# Side-chain swaps in a minibinder against a Paenibacillus DUF1877 protein

The target was a DUF1877 domain-containing protein from Paenibacillus. Its site consisted mostly of loops, in which aromatic and other nonpolar side chains lay among many acidic ones, with smaller contributions from helices and strands.

Target sequence: MGMIGHLKQVSPELLNDLIEQKVDAFSILFEESDVNRTLYLDKSWHAIHFLLNGEAWEGEEPLVYAVFGGAAIGGEPNFEEGDEVEEDSPARYLTVEQVKQVSAALQQIPEEELARRFIPARMAELDIYPSTWEDEGELAYVMDYYRELAAYYQEAADNGQAMLLHIG

Starting minibinder, 63 residues: MKERLERLYRQLRPEDADEREAATMLIKALERMPGLSERASPIFRDLFLAFSKQIRAALRRNQ

This is the structural model for those sequences.
């Protein structure tokens, strides 16, 4: 229910199979595994993006990729105004090198600095999803997920992994 | 894109809170940045697809 962020570390070999569409991205993302768990961001992804980039939908490399990912598996969706086809949002990916770049950038930012960027009035002005950021405990919620995200990227970077991402 | 979201929004019931919130967010984003669907982040377009799918599922449940 709602829009949930998902990340999954994948080997460079598996990423190649995904890019070539020999393997289904959603099967990989939602495969339950104790060994290679999918990271769920719940509804924290937009707030995390805003804290990292200062923008609702844009940002600079590498931090713009942290929750949004890079290129689309299967290419960019081609829909025009009035298109009635019910297409799924694509999964997106980051290469091993991009994962290392994102992880390094995340490690450069002190958590207290990110926490200071959490300004509910500004987030309401930018319509950061969902619209409840002024409620009690929302900063802690976002920062808990951010810590999970940063740790997950570091693990992937240390192990030479690529990343598969989806919001949906 | 915006007109399509507005049509879907009008069909949602008050109890479809998550879907209404998502549609509102996308509509307001398009009002603030009219070219967002064409030039801005590809992820905004991804969310349009994802929310549209979720909203249509809610509408099917409400029949």
């Amino acid at each position: 229910m709602g829009m949930i962020g998902h990340l999954k570390q994948v080997s460079p070999e598996l990423l190649n199979d995904l890019i070539e569409q020999k393997v289904d991205a959603f099967s990989i993302l939602f495969e339950e595994s104790d060994v290679n768990r999918t990271l769920y961001l719940d509804k924290s992804w937009h707030a995390i993006h805003f804290l990292l980039n200062g923008e609702a939908w844009e940002g600079e490399e590498p931090l713009v990729y942290a929750v949004f990912g890079g290129a689309a598996i299967g290419g960019e969706p081609n829909f025009e105004e009035g298109d009635e086809v019910e297409e799924d949002s694509p999964a997106r990916y980051l290469t091993v090198e991009q994962v290392k770049q994102v992880s390094a950038a995340l490690q450069q930012i002190p958590e207290e600095e990110l926490a200071r960027r959490f300004i509910p009035a500004r987030m309401a002005e930018l319509d950061i999803y969902p619209s409840t950021w002024e409620d009690e405990g929302e900063l802690a919620y976002v920062m808990d997920y951010y810590r999970e995200l940063a740790a997950y990227y570091q693990e992937a970077a240390d192990n030479g992994q690529a990343m598969l991402l989806h919001i949906g | 894109m915006k007109e399509r979201l507005e049509r879907l929004y009008r069909q949602l019931r008050p109890e479809d809170a998550d879907e209404r919130e998502a549609a509102t967010m996308l509509i307001k984003a398009l009002e603030r940045m009219p070219g967002l669907s064409e030039r801005a982040s590809p992820i905004f377009r991804d969310l349009f697809l994802a929310f549209s799918k979720q909203i249509r599922a809610a509408l099917r449940r409400n029949q």

Every structure and effect described here came from computational prediction, and none was measured.

The binder engaged the site mainly through its second and third helices. Helix 2 met the target's N-terminus, W57 and the loop around Y129, while helix 3 met target M3, W57 and the stretch from P77 to R92. Each design was made from, and compared with, the best one so far, called the reference. Swaps always refer to binder residues.

## A58Q

With A58Q in helix 3, the design was more likely to bind, by the model, and became the reference. Neither alanine nor glutamine held a steady contact with the target. Elsewhere, binder Q54 gained contact with target M1 and binder D46 lost its packing against target S89, but these changes did not clearly explain the gain.

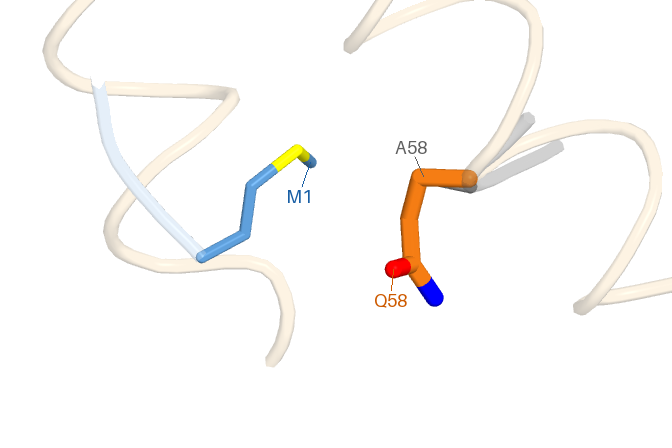
A58Q is shown with target M1, with the old side chain gray, the new one orange and the target residue blue. Each close-up shows one of several predicted models, with close polar atoms joined by dashes; only those that persist from model to model count as bonds in the text.

## E19M

The helix 2 swap E19M was computed to be unfavorable. Both side chains lay against target M1, so methionine found no new partner. Binder L49 lost contact with target F79 and S89, and binder F51 with target Y129, suggesting a poorer fit along helix 3.

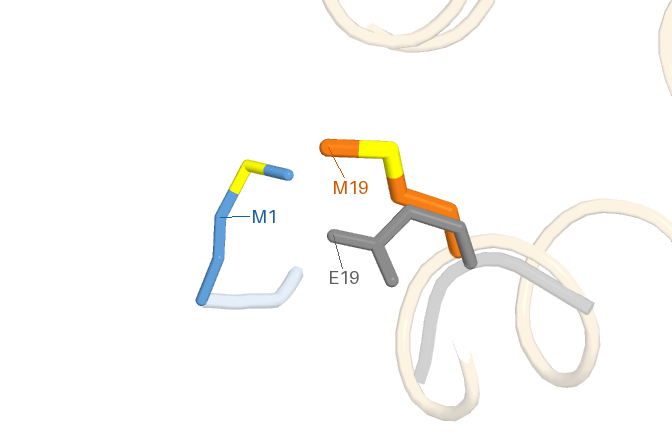
E19M is shown with target M1.

## E19F and A50M

Pairing E19F with A50M weakened the modelled interaction. Binder F19 still rested on target M1. In helix 3, M50 kept alanine's contact with target M3 and also reached S89 and G168, while binder Q54 lost its hydrogen bond to the backbone of target G2. The larger side chains may have crowded the interface, though neither swap could be blamed alone.

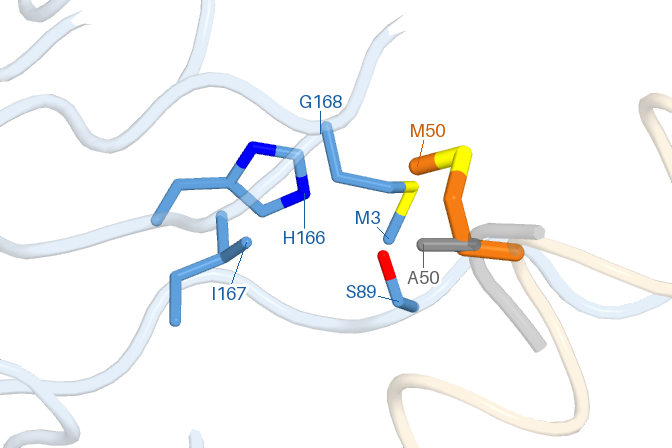
A50M is shown with target M3, S89, H166, I167 and G168.

## M1K and K53R

The design carrying M1K and K53R was expected to be a weaker binder. At the binder's N-terminus, lysine lost methionine's contact with target F79. In helix 3, K53 had formed a salt bridge with target D88, whereas R53 lay against target E86. The whole pose also shifted, and the two effects could not be separated.

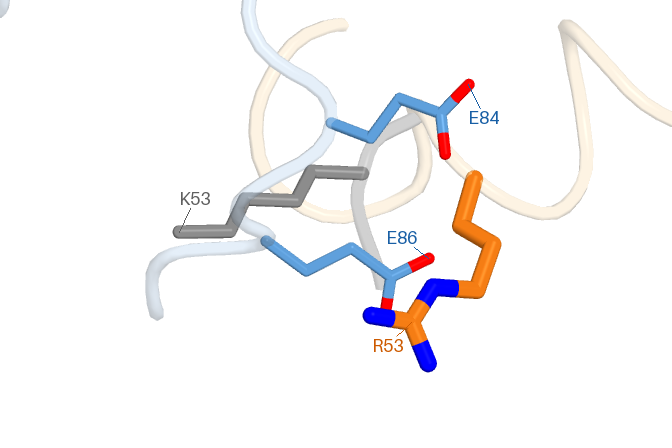
K53R is shown with target E84 and E86, with the old binder laid onto the new pose.

## D46Q

D46Q in helix 3 made binding less likely, by the model. Aspartate had formed a salt bridge with target R92, a backbone hydrogen bond to S89 and a contact with P90. Glutamine touched all three and hydrogen-bonded to R92, but a neutral amide probably made a poor substitute for a carboxylate beside that arginine.

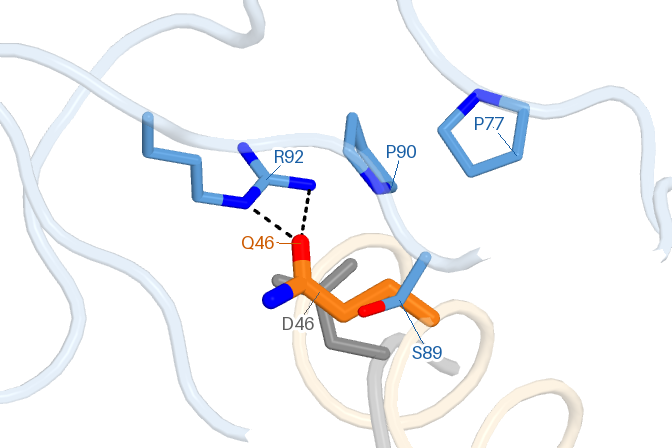
D46Q is shown with target P77, S89, P90 and R92.

## F51Y and R61E

The modelled interaction got weaker with F51Y and R61E, both in helix 3. F51 had touched target M3 and Y129. Tyrosine kept M3 and hydrogen-bonded to the backbone of target G2 and M3, but lost Y129. E61 gave up arginine's glancing contact with target M1. Either accommodating the hydroxyl or adding negative charge against an acidic target could have been costly.

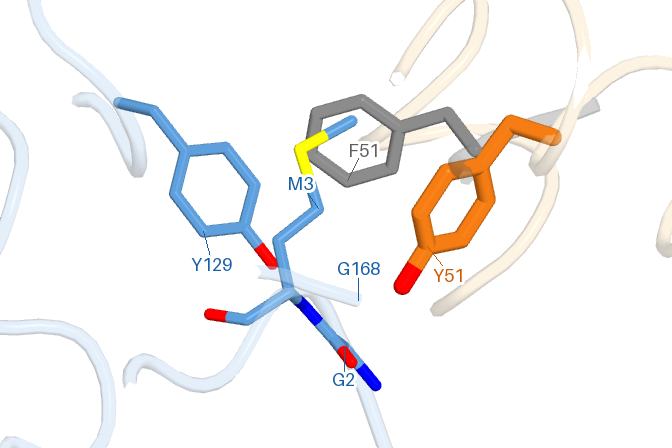
F51Y is shown with target G2, M3, Y129 and G168.

## F44E

F44E in helix 3 was computed to be unfavorable. Glutamate lay against target W57 as phenylalanine had, and no other contacts changed. The likely cost was chemical, since a carboxylate gives up favorable hydration when pressed against a largely nonpolar indole ring.

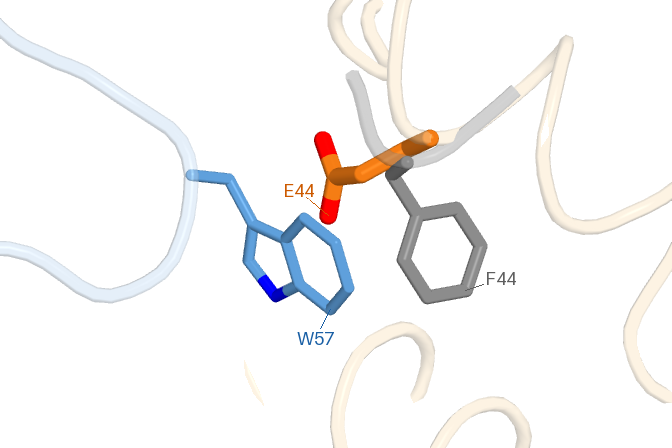
F44E is shown with target W57.

## D46L

D46L left the design far less likely to bind, by the model. No reliable binding pose emerged, so its contacts could not be read. Leucine resembles aspartate in shape but cannot form a salt bridge with target R92, a plausible reason for the loss.

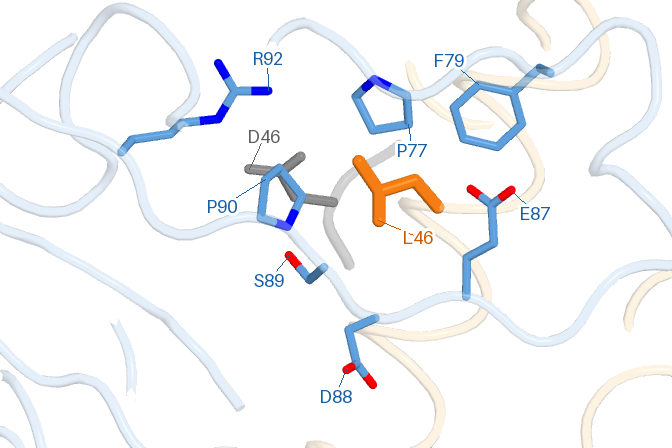
D46L is laid onto the earlier design's pose, with target residues including S89, P90 and R92.

## D46Y

With D46Y, the design was expected to be a much weaker binder. It too could not be placed on the target with confidence. All three replacements had removed the charge facing target R92, and glutamine may have cost least because it offered a flexible hydrogen-bonding partner.

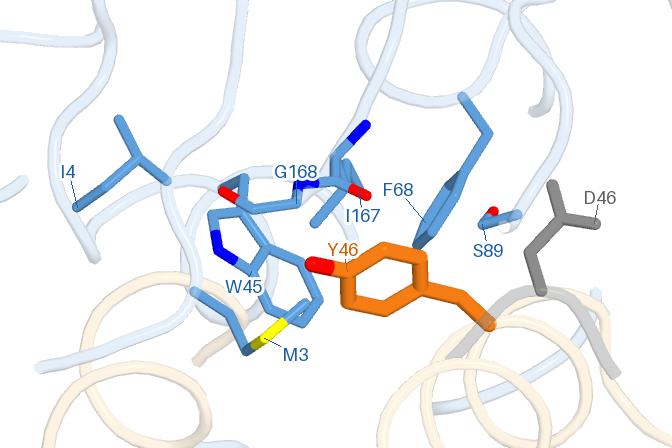
D46Y is laid onto the earlier design's pose, with target residues including M3, W45, F68 and S89.

## F44I

F44I made the modelled interaction much stronger and joined A58Q in the reference. Isoleucine kept the contact with target W57. Binder A22, M25 and L36 gained contacts with target Y129, W45 and E58, respectively, although others were lost, including that of binder F51 with Y129. Taken with F44E, this suggested that W57 suited a nonpolar partner, and that a compact one let neighboring residues settle better than a ring did.

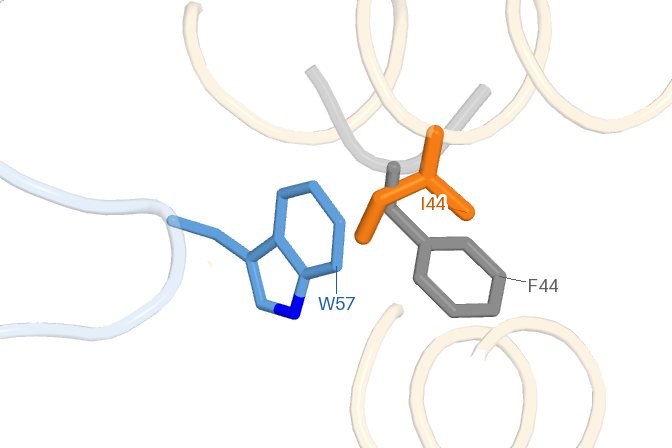
F44I is shown with target W57.

## R60N

R60N, near the end of helix 3, left predicted binding about the same and was not kept. Neither side chain had a lasting contact with the target in this comparison, consistent with a tolerant position.

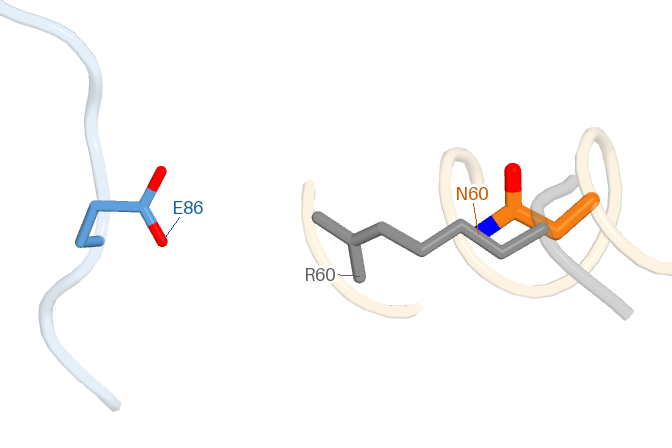
R60N is shown with target E86.

## K53H

K53H was computed to be roughly neutral, so the reference stood. Lysine's salt bridge with target D88 gave way to contacts with target E87 and D88 and a hydrogen bond to the backbone of E86. These may have compensated for the lost ion pair.

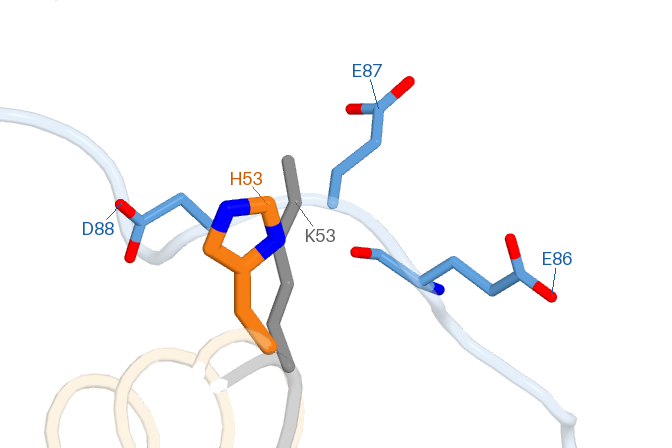
K53H is shown with target E86, E87 and D88.

## M25Y and K28H

Together, the helix 2 swaps M25Y and K28H made binding less likely, by the model. Y25 kept methionine's contacts with target W57 and Y129, lost W45, reached D127 and hydrogen-bonded to H46. Binder H28 touched target D127 as lysine had. Binder D18 lost its salt bridge with target K43, so fitting the two rings may have disturbed the helix's other contacts.

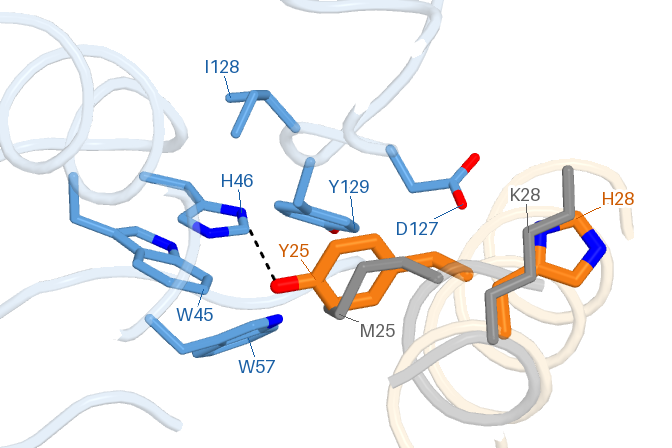
M25Y and K28H are shown with target W45, H46, W57, D127, I128 and Y129.

## R32M and F51L

The design with R32M and F51L was expected to be a stronger binder, and both swaps entered the reference. In helix 2, M32 lost arginine's salt bridge with target D127 and found no steady partner. L51 kept phenylalanine's contact with target M3. Binder D18 and Q54 gained hydrogen bonds to the backbone of target M1 and G2, respectively. The smaller leucine may have eased the fit around the target's N-terminus, but neither swap was tested alone.

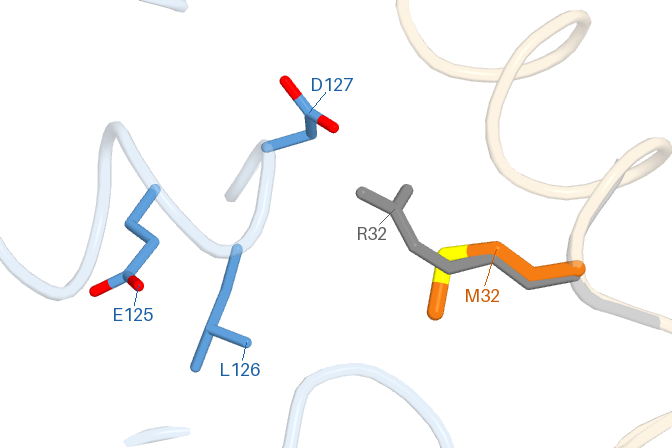
R32M is shown with target E125, L126 and D127.

## R39K

The modelled interaction hardly changed with R39K, in the loop between helices 2 and 3, and arginine was retained. Lysine preserved the salt bridge with target E61 but lost the contact with V64 and the hydrogen bond to the backbone of G59. Those two interactions apparently added little.

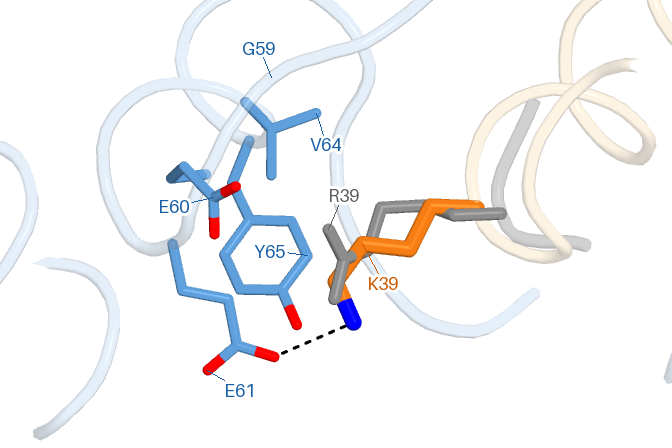
R39K is shown with target G59, E60, E61, V64 and Y65.

## D18K and A29I

Combining D18K and A29I in helix 2 was computed to be strongly unfavorable. D18 had formed a salt bridge with target K43 and a hydrogen bond to the backbone of target M1, whereas lysine only grazed M1. I29 touched target W57 as alanine had. Binder E21 also lost its hold on target P130 and S131. Charge reversal near K43 was a plausible cause, though added bulk at position 29 could also have contributed.

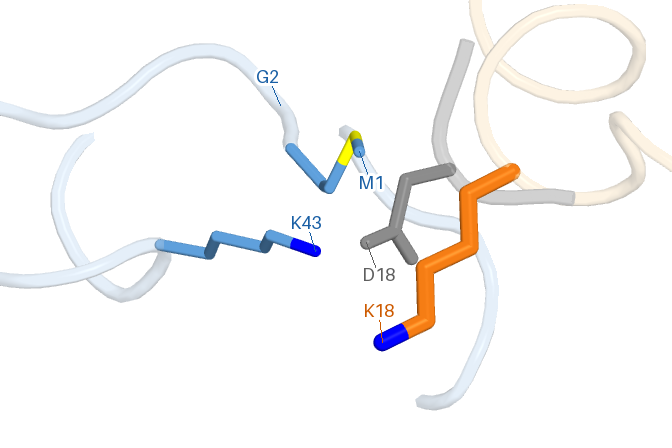
D18K is shown with target M1, G2 and K43.

## K28N and Q54L

With K28N and Q54L, the modelled interaction became much weaker. N28 replaced lysine's salt bridge to target D127 with a hydrogen bond. Q54 had rested on target M1 and hydrogen-bonded to the backbone of G2, while leucine, whose side chain cannot make that bond, merely brushed the target's first three residues. Either loss, or both, could have mattered.

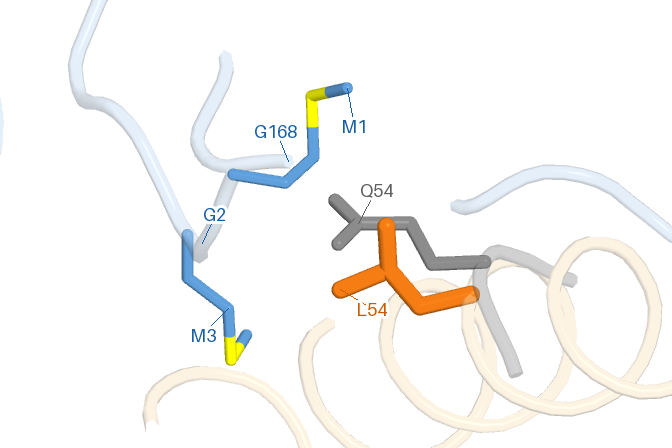
Q54L is shown with target M1, G2, M3 and G168.

## A29F

A29F made the design far less likely to bind, by the model. Alanine had sat against target W57, but phenylalanine met target M3 instead. Binder L36 lost target W57 and E58, and binder L51 lost M3. The space beside W57 was probably too tight for a phenyl ring.

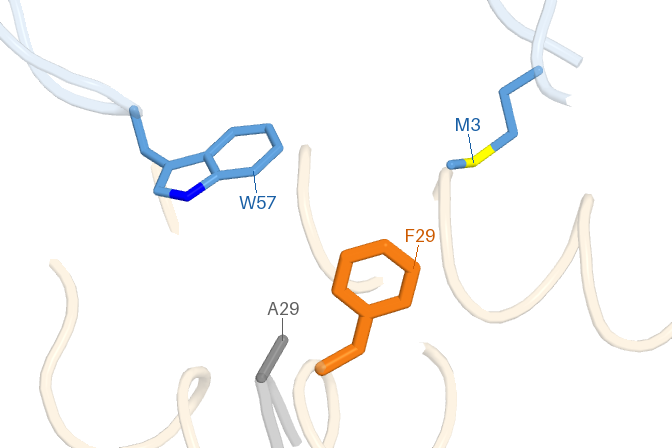
A29F is shown with target M3 and W57, with the old binder laid onto the new pose.

## S37N

The loop swap S37N had little effect on expected binding and was not adopted. Asparagine reproduced serine's hydrogen bonds with target E58, including the backbone one, and its added packing against that residue brought no evident benefit.

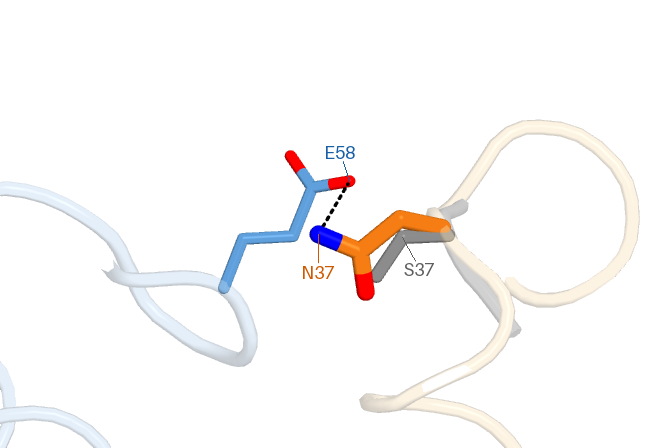
S37N is shown with target E58.

## The final design

The best design carried R32M, F44I, F51L and A58Q, and was expected to be a much stronger binder than the start.

Final sequence: MKERLERLYRQLRPEDADEREAATMLIKALEMMPGLSERASPIIRDLFLALSKQIRAQLRRNQ

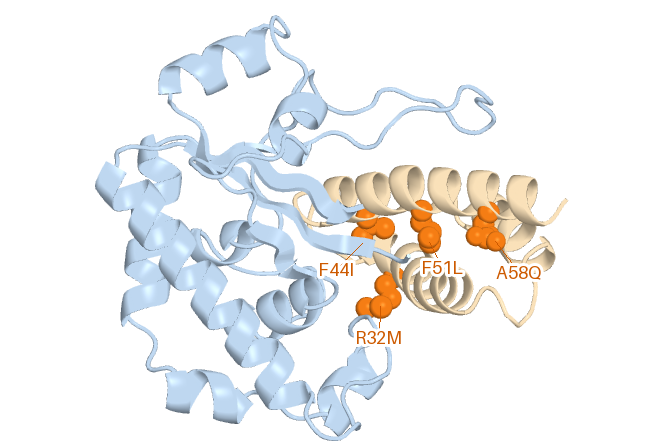
The final complex is shown with the target pale blue, the binder pale orange and the side chains that differ from the start as orange spheres.

## What the predictions favored

The predictions favored compact nonpolar side chains around target W57, which was contacted by binder M25, A29, L36, A40, I43, I44 and L47. Isoleucine did much better than phenylalanine at position 44, as did alanine at 29. Leucine at 51 fitted against target M3, although its gain was shared with R32M. Binder M1, F48 and L49 covered a second nonpolar patch at target F79.

Among the polar contacts, the clearest preference was for aspartate at 46, opposite target R92. Paired swaps gave less direct support to an acid at 18 facing target K43, a lysine at 28 facing target D127, and a glutamine at 54 bonding to the target's N-terminal backbone. Binder positions 37, 39, 53 and 60 each tolerated a polar alternative.

The predictions argued against removing the charge at 46, placing an acid at 44, putting a ring at 29, or using a large nonpolar residue at 19. Larger side chains that reached new partners often came with losses elsewhere, so the modelled interface favored a close fit that preserved the surrounding contacts.